Changing a minibinder against thioredoxin

The target was thioredoxin from a Candidatus Melainabacteria bacterium: MYNIFMITKLDEKNFDEYTKSGLKVVEFFAEWCGYCKMQKPILEEMEKVNIGQIDAEKSPSIARKFNINGFPTMIIMKNGSEVDRLVGFHSKYDIMSVVMKYLK

The starting design was an 86-residue minibinder: DEYRRLNAVVQELHTDFFLRHGRDLPRRNRDLSPDEFERRAHREFLRFLARPKNARKVRAVSGSRRLVERLARKYAAIVKLSYLPN

The two are predicted to dock like this:
Amino acid sequence: MYNIFMITKLDEKNFDEYTKSGLKVVEFFAEWCGYCKMQKPILEEMEKVNIGQIDAEKSPSIARKFNINGFPTMIIMKNGSEVDRLVGFHSKYDIMSVVMKYLK
Amino acid sequence: DEYRRLNAVVQELHTDFFLRHGRDLPRRNRDLSPDEFERRAHREFLRFLARPKNARKVRAVSGSRRLVERLARKYAAIVKLSYLPN
């Protein structure tokens, strides 16, 4: 049985459509970011949460819209709106703990 | 109220600074301890704020140099999170 909670790669073309509905975790990253490299396998192991990743250097206007001040930054999006965020490197359990606040 | 308005301006300017210059900070400063790196990032952001266009935006909200420096220091700590110590 395949896990349907795979990571979606985001850019300007699909960001709005991906984030407009449901509960999503959107990670802003940069290629040079060491903590982002550590974060990636943790995100890949997560289940029952929809995760998008966006390169802030390739999509700087989106990163500016969310006032991204450091990497990684995970924005918790519910039905197109930011409801919470996590700045810096976080464990799977930290991320899920925050996500669970908004499951309804 | 002055604090909140100033923080909004400083945060927006810091995002612009970070997206333009964050890539180059580790290369220029790779021999620094994490605390030295944080202090350097803080000083470079203060220089960015001192550029005429940015200084006018800040002064439009607050004349307090101390408050500006306090808010700017907060974002230096956040920038440090973006770099893996070797």

The site lay beside the target's redox-active cysteines. It took in W32, G34 and Y35, a helix carrying A63 and R64, and the loop from N67 to F71. The binder laid its first helix across this surface, with its fourth helix and C-terminal tail alongside. Nothing was measured experimentally; all structures and binding effects here are computational predictions. Each variant was made from, and compared with, the running best, initially the starting design.

The first variant combined Y75→R and L84→K, and it ranked worse. In the starting design, Y75 on the fourth helix rested against the target's N69, while L84 in the tail lay on G34, Y35 and M38. Putting charges on these packing surfaces may have been costly, but the variant could not be placed on the target with confidence, so its contacts are unknown.

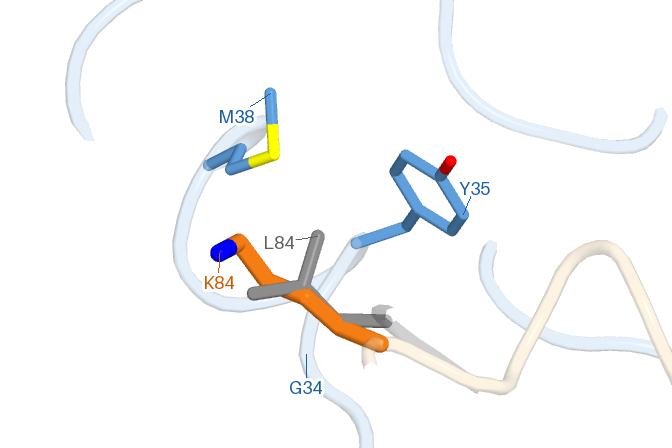
L84→K beside the target's G34, Y35 and M38, with the old side chain gray, the new one orange and target residues blue. Dashes in these pictures mark polar contacts in a single prediction; the description keeps to bonds found in a majority of the models.

L81→S with L84→V was predicted to weaken binding. The binder's L81 had only grazed the target's Y35, F71, V87 and G88. Both changes shortened a leucine, plausibly withdrawing nonpolar surface from this end of the interface, although there was no reliable model of the complex to confirm it.

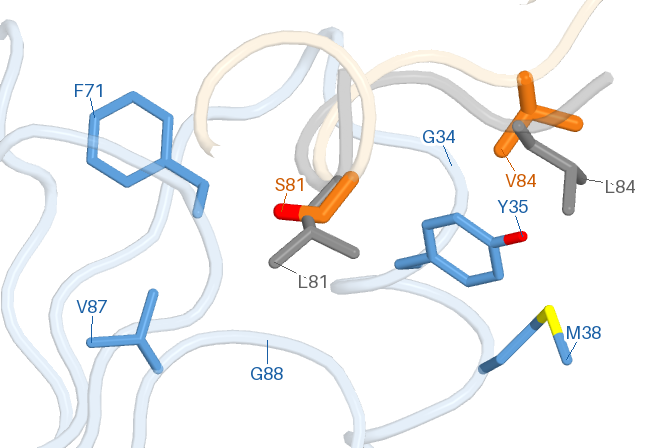
L84→V and L81→S near the target's G34, Y35, M38, F71, V87 and G88.

F18→N and G22→M, both in the first helix, left predicted affinity about the same. F18 had packed against the target's W32, N69, G70 and F71, whereas the asparagine made a hydrogen bond to the N69 backbone. M22 lay on W32, which the glycine had scarcely reached, and the binder's Y83 lost its hold on that ring. Gains and losses may have cancelled, and neither change was kept.

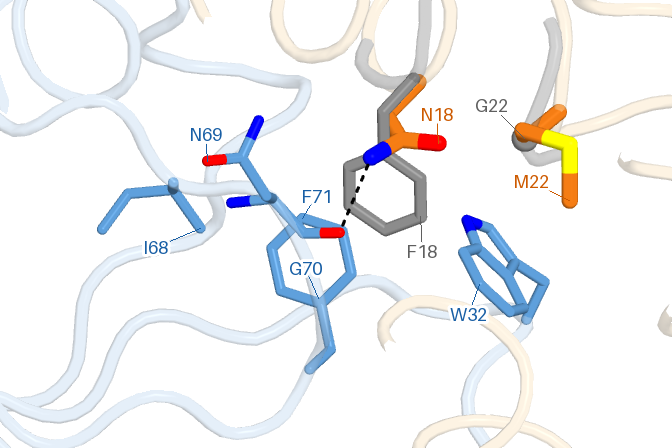
F18→N and G22→M with the target's W32 and I68 through F71.

With G22→W alone, the modelled interface deteriorated. No trustworthy binding geometry emerged. Since methionine had been accommodated here alongside a smaller residue 18, I suspect that a rigid indole was too much to fit near both the binder's F18 and the target's W32.

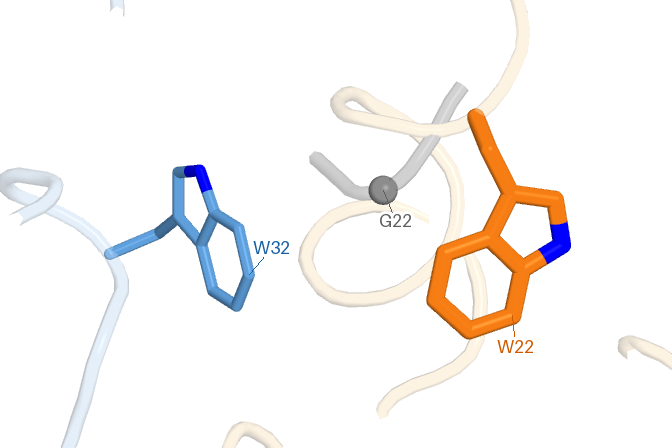
G22→W next to the target's W32.

S82→Q was predicted to diminish binding. The serine, in the fourth helix, nestled against the target's W32 and F71 and hydrogen-bonded to the F71 backbone. Glutamine can also form hydrogen bonds, but its longer reach probably suits so close an approach poorly. The variant's placement was too uncertain to check this.

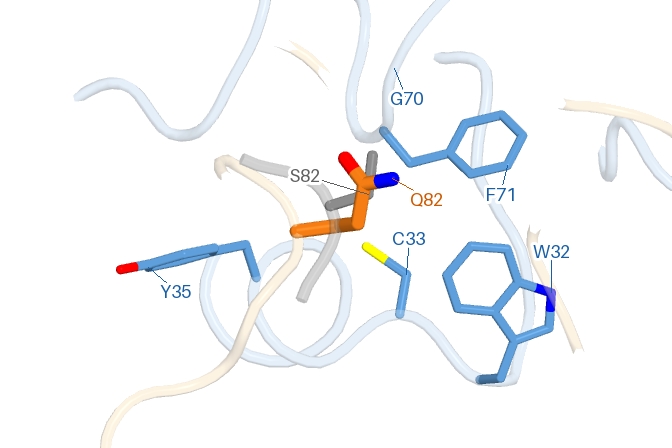
S82→Q among the target's W32, C33, Y35, G70 and F71.

Y75→L made no appreciable difference to the ranking and was not retained. Leucine packed against the target's N69 as tyrosine had, suggesting that the aromatic ring was dispensable. Nearby, the binder's Q11 lost its contacts with N67 and N69, while the T15 backbone gained a hydrogen bond to N69.

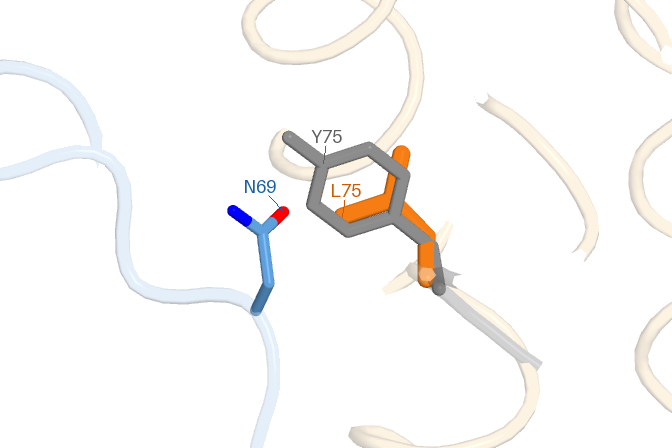
Y75→L against the target's N69.

Predicted affinity rose with P26→A and H42→R, and this variant became the running best. P26, in the first helix, had made no lasting contact, but alanine packed on the target's W32, while the binder's Y83 came off it. Removing proline also restores a backbone NH and may have regularized the helix. Position 42, in the second helix, had no steady target contact before or after. The alanine offers the more visible explanation, but the two changes were not separated.

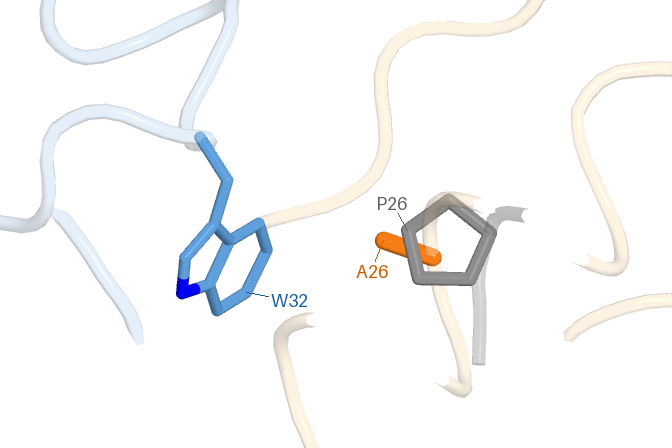
P26→A beside the target's W32.

The variant carrying Q11→E and L81→Y ranked worse. Q11 in the first helix had hydrogen-bonded to the target's N69 through both side chain and backbone. Glutamate, which lacks the amide donor, kept only the packing on N67. Meanwhile, tyrosine gave up the leucine's contact with V87 and merely brushed Y35 and F71. The binder's T15 also lost its bond to the I68 backbone, though it gained one to N69. Either change could have been responsible.

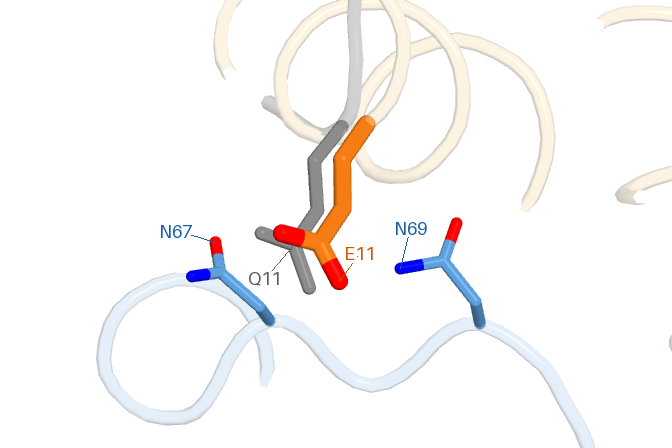
Q11→E near the target's N67 and N69.

F18→L was predicted to strengthen binding greatly, and it joined the running best. Leucine kept the packing on the target's W32, N69 and F71 and dropped that on G70, so added contact does not explain the gain. A smaller, still hydrophobic side chain may have let the helix seat more comfortably. That would fit the earlier asparagine, which also removed bulk but did not preserve the packing.

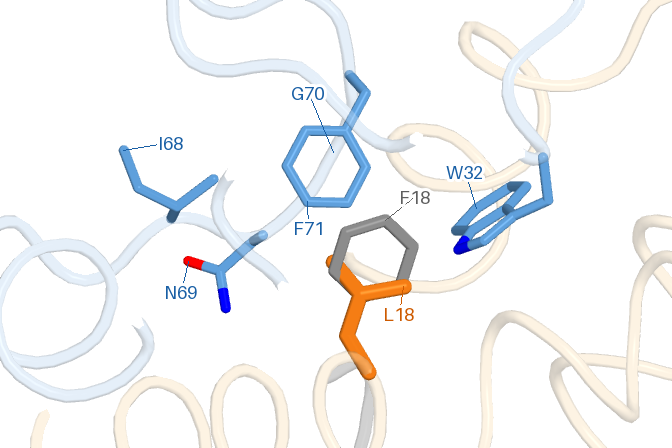
F18→L with the target's W32 and I68 through F71.

When Q11→E was paired with S82→V, predicted affinity fell sharply. E11 again lost the hydrogen bonds to the target's N69. Valine packed on G70 and F71 but had no hydroxyl to offer the F71 backbone, and the serine's main-chain bonds to G34 and F71 disappeared too. The binder's L18 also came away from W32 and F71, so the disturbance appeared to spread beyond the changed residues.

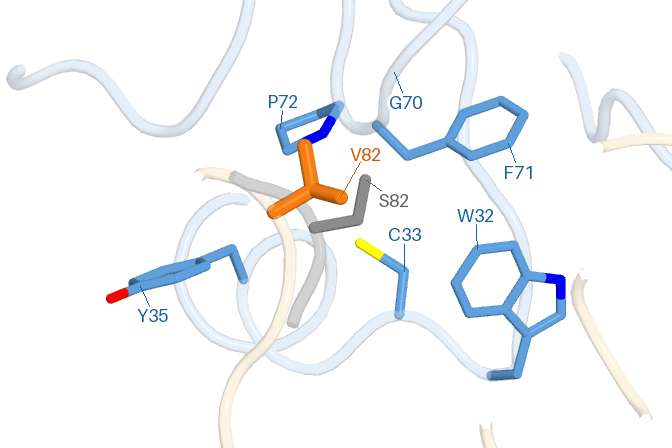
S82→V among the target's W32, C33, Y35, G70, F71 and P72.

G22→R together with I78→N ranked far worse. The first introduced a long, charged side chain near the target's W32, and the second made polar a fourth-helix residue that had packed on N69. Crowding or lost hydrophobic support could account for the result, but without a dependable model of the complex both remain conjecture.

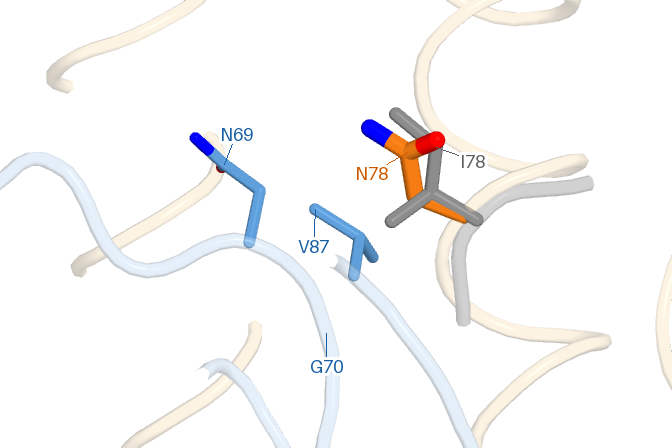
I78→N near the target's N69, G70 and V87.

R30→P and R40→K were predicted to boost binding, and both were carried forward. Neither position, one in a loop and the other in the second helix, touched the target consistently before or after, so the contacts offer no explanation. Proline might have stiffened the loop, but its effect cannot be distinguished from that of the lysine.

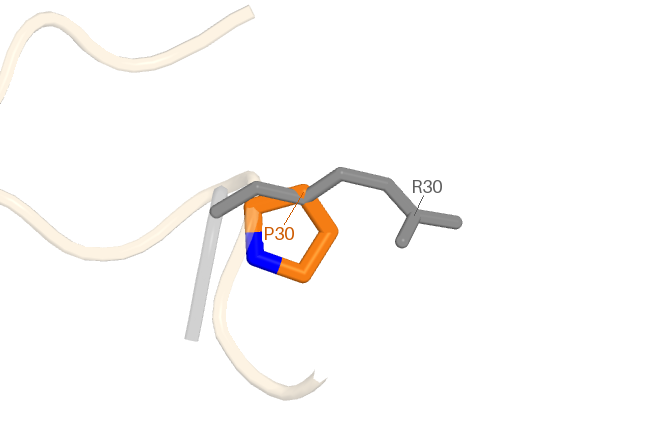
R30→P, with no target residue close enough to be drawn.

The modelled interface deteriorated with Q11→K and L19→M. Lysine kept the packing on the target's N67 and the main-chain bond to N69 but lost the side-chain bond. L19, in the first helix, had sat against A56, P60, A63 and R64; methionine exchanged R64 for F71. Both the glutamine's amide and the leucine's branched shape may have been missed.

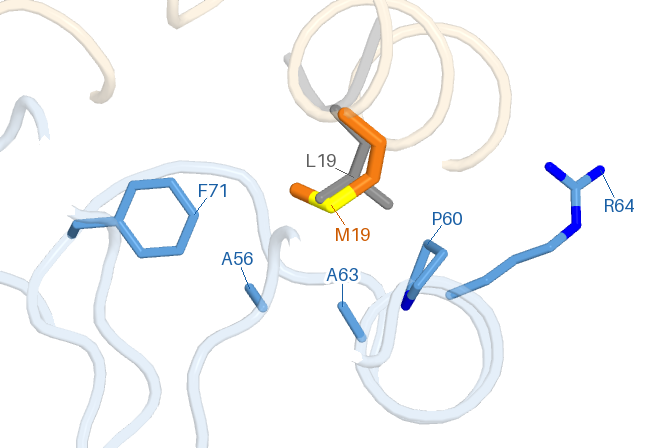
L19→M with the target's A56, P60, A63, R64 and F71.

D16→L with R23→Q was predicted to weaken binding. These first-helix residues had formed salt bridges, D16 with the target's R64 and R23 with E31 and E57. Leucine still packed on R64 and glutamine on W32, but the charge pairing was gone. An unfavorable approach between the binder's R20 and R64 also vanished, apparently without making up the loss.

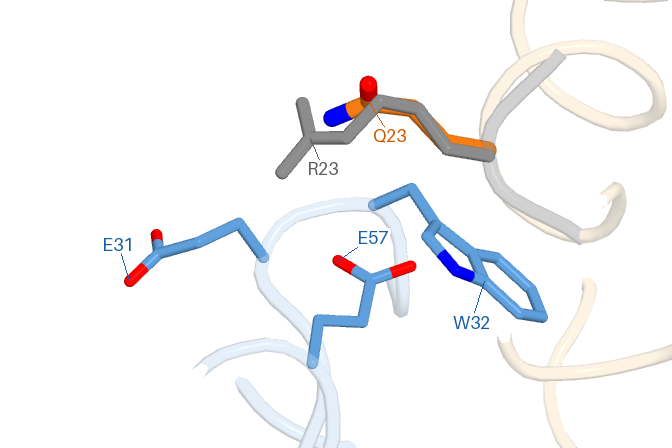
R23→Q near the target's E31, W32 and E57.

L19→F on its own caused a large fall in predicted affinity. The ring touched the target's A56, A63 and R64 and reached F71, but lost P60. Methionine had reached F71 too, so extending toward that residue seemed to bring no benefit. This patch probably fits a compact, branched side chain better than a longer or broader one.

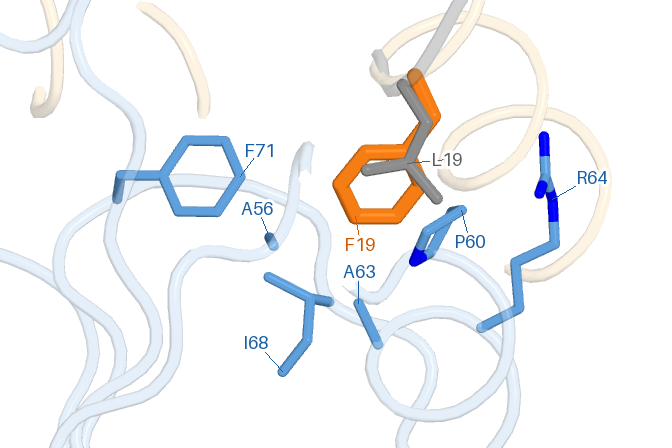
L19→F with the target's A56, P60, A63, R64, I68 and F71.

Combining R23→Q with Y83→S was predicted to diminish binding severely. Glutamine again stayed on the target's W32 without the salt bridges to E31 and E57. In the tail, Y83 had only skimmed Y35, and serine made no persistent contact. That small loss hardly explains a steeper fall than in the other Q23 variant, so the tyrosine may have helped support the binder itself.

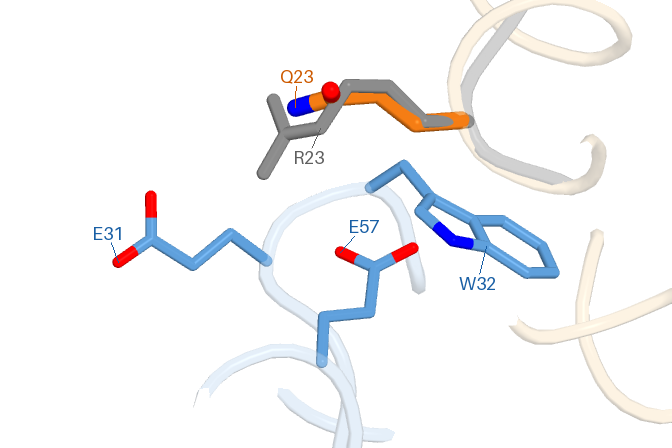
R23→Q alongside the target's E31, W32 and E57.

R23→A with L81→I ranked worse. Alanine lost the salt bridges and was left barely within reach of the target's W32 and E57. Isoleucine packed on V87 and G88 just as leucine had. The contacts therefore point toward the missing arginine, although a cost from placing a β-branched residue in the helix cannot be excluded.

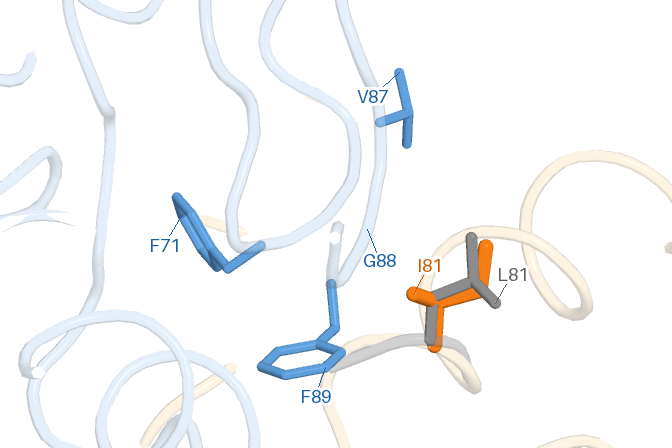
L81→I near the target's F71, V87, G88 and F89.

Predicted affinity fell with D16→L and Y83→F. Leucine replaced the salt bridge to the target's R64 with a glancing contact, while phenylalanine skimmed Y35 much as tyrosine had. R20 again moved clear of R64 without rescuing the variant. The lost charge pair is the likelier cause, though it was never tested alone.

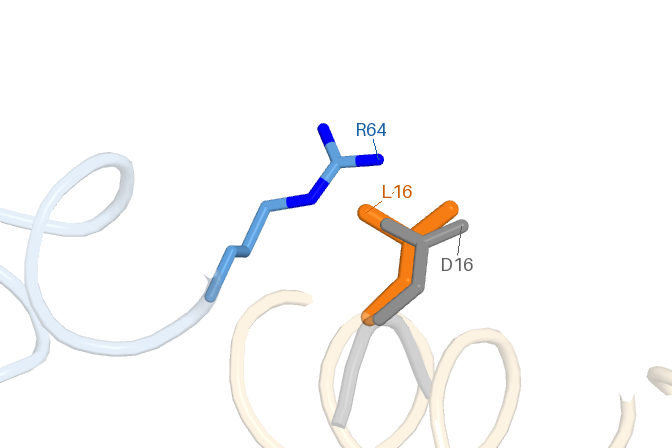
D16→L beside the target's R64.

The best design overall carried F18→L, P26→A, R30→P, R40→K and H42→R. It ranked far better than the start, and its interface was predicted with confidence.

Its sequence was: DEYRRLNAVVQELHTDFLLRHGRDLARRNPDLSPDEFERKARREFLRFLARPKNARKVRAVSGSRRLVERLARKYAAIVKLSYLPN

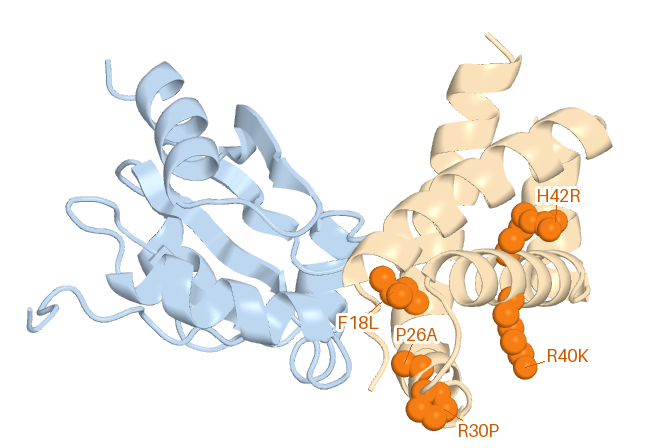
The final complex, with the target pale blue, the binder pale orange and the side chains that differ from the start as orange spheres.

Taken together, the predictions favor moderately sized hydrophobic residues at the center of this interface. The clearest cases are leucine at binder position 18, against the target's W32 and F71, and leucine at 19, against A56, P60, A63 and R64; phenylalanine ranked far worse at both. Alanine at 26 adds packing on W32, though it was only tested with another change. I78 against N69, L81 on V87 and G88, and L84 on G34 and Y35 appear worth keeping, while position 75 accepts tyrosine or leucine.

Around that packing, the predictions favor precise polar partners: the binder's Q11, H14 and T15 bonding to the target's N69, a small serine at 82 bonding to the F71 backbone, an acid at 16 opposite R64, and arginine at 23 opposite E31 and E57. Much of this evidence came from paired changes or from residues left untouched, so individual contributions are uncertain. The models argue against neutralizing those salt bridges, putting a charge at 11, enlarging 82, placing tryptophan at 22, or making the outer packing residues polar.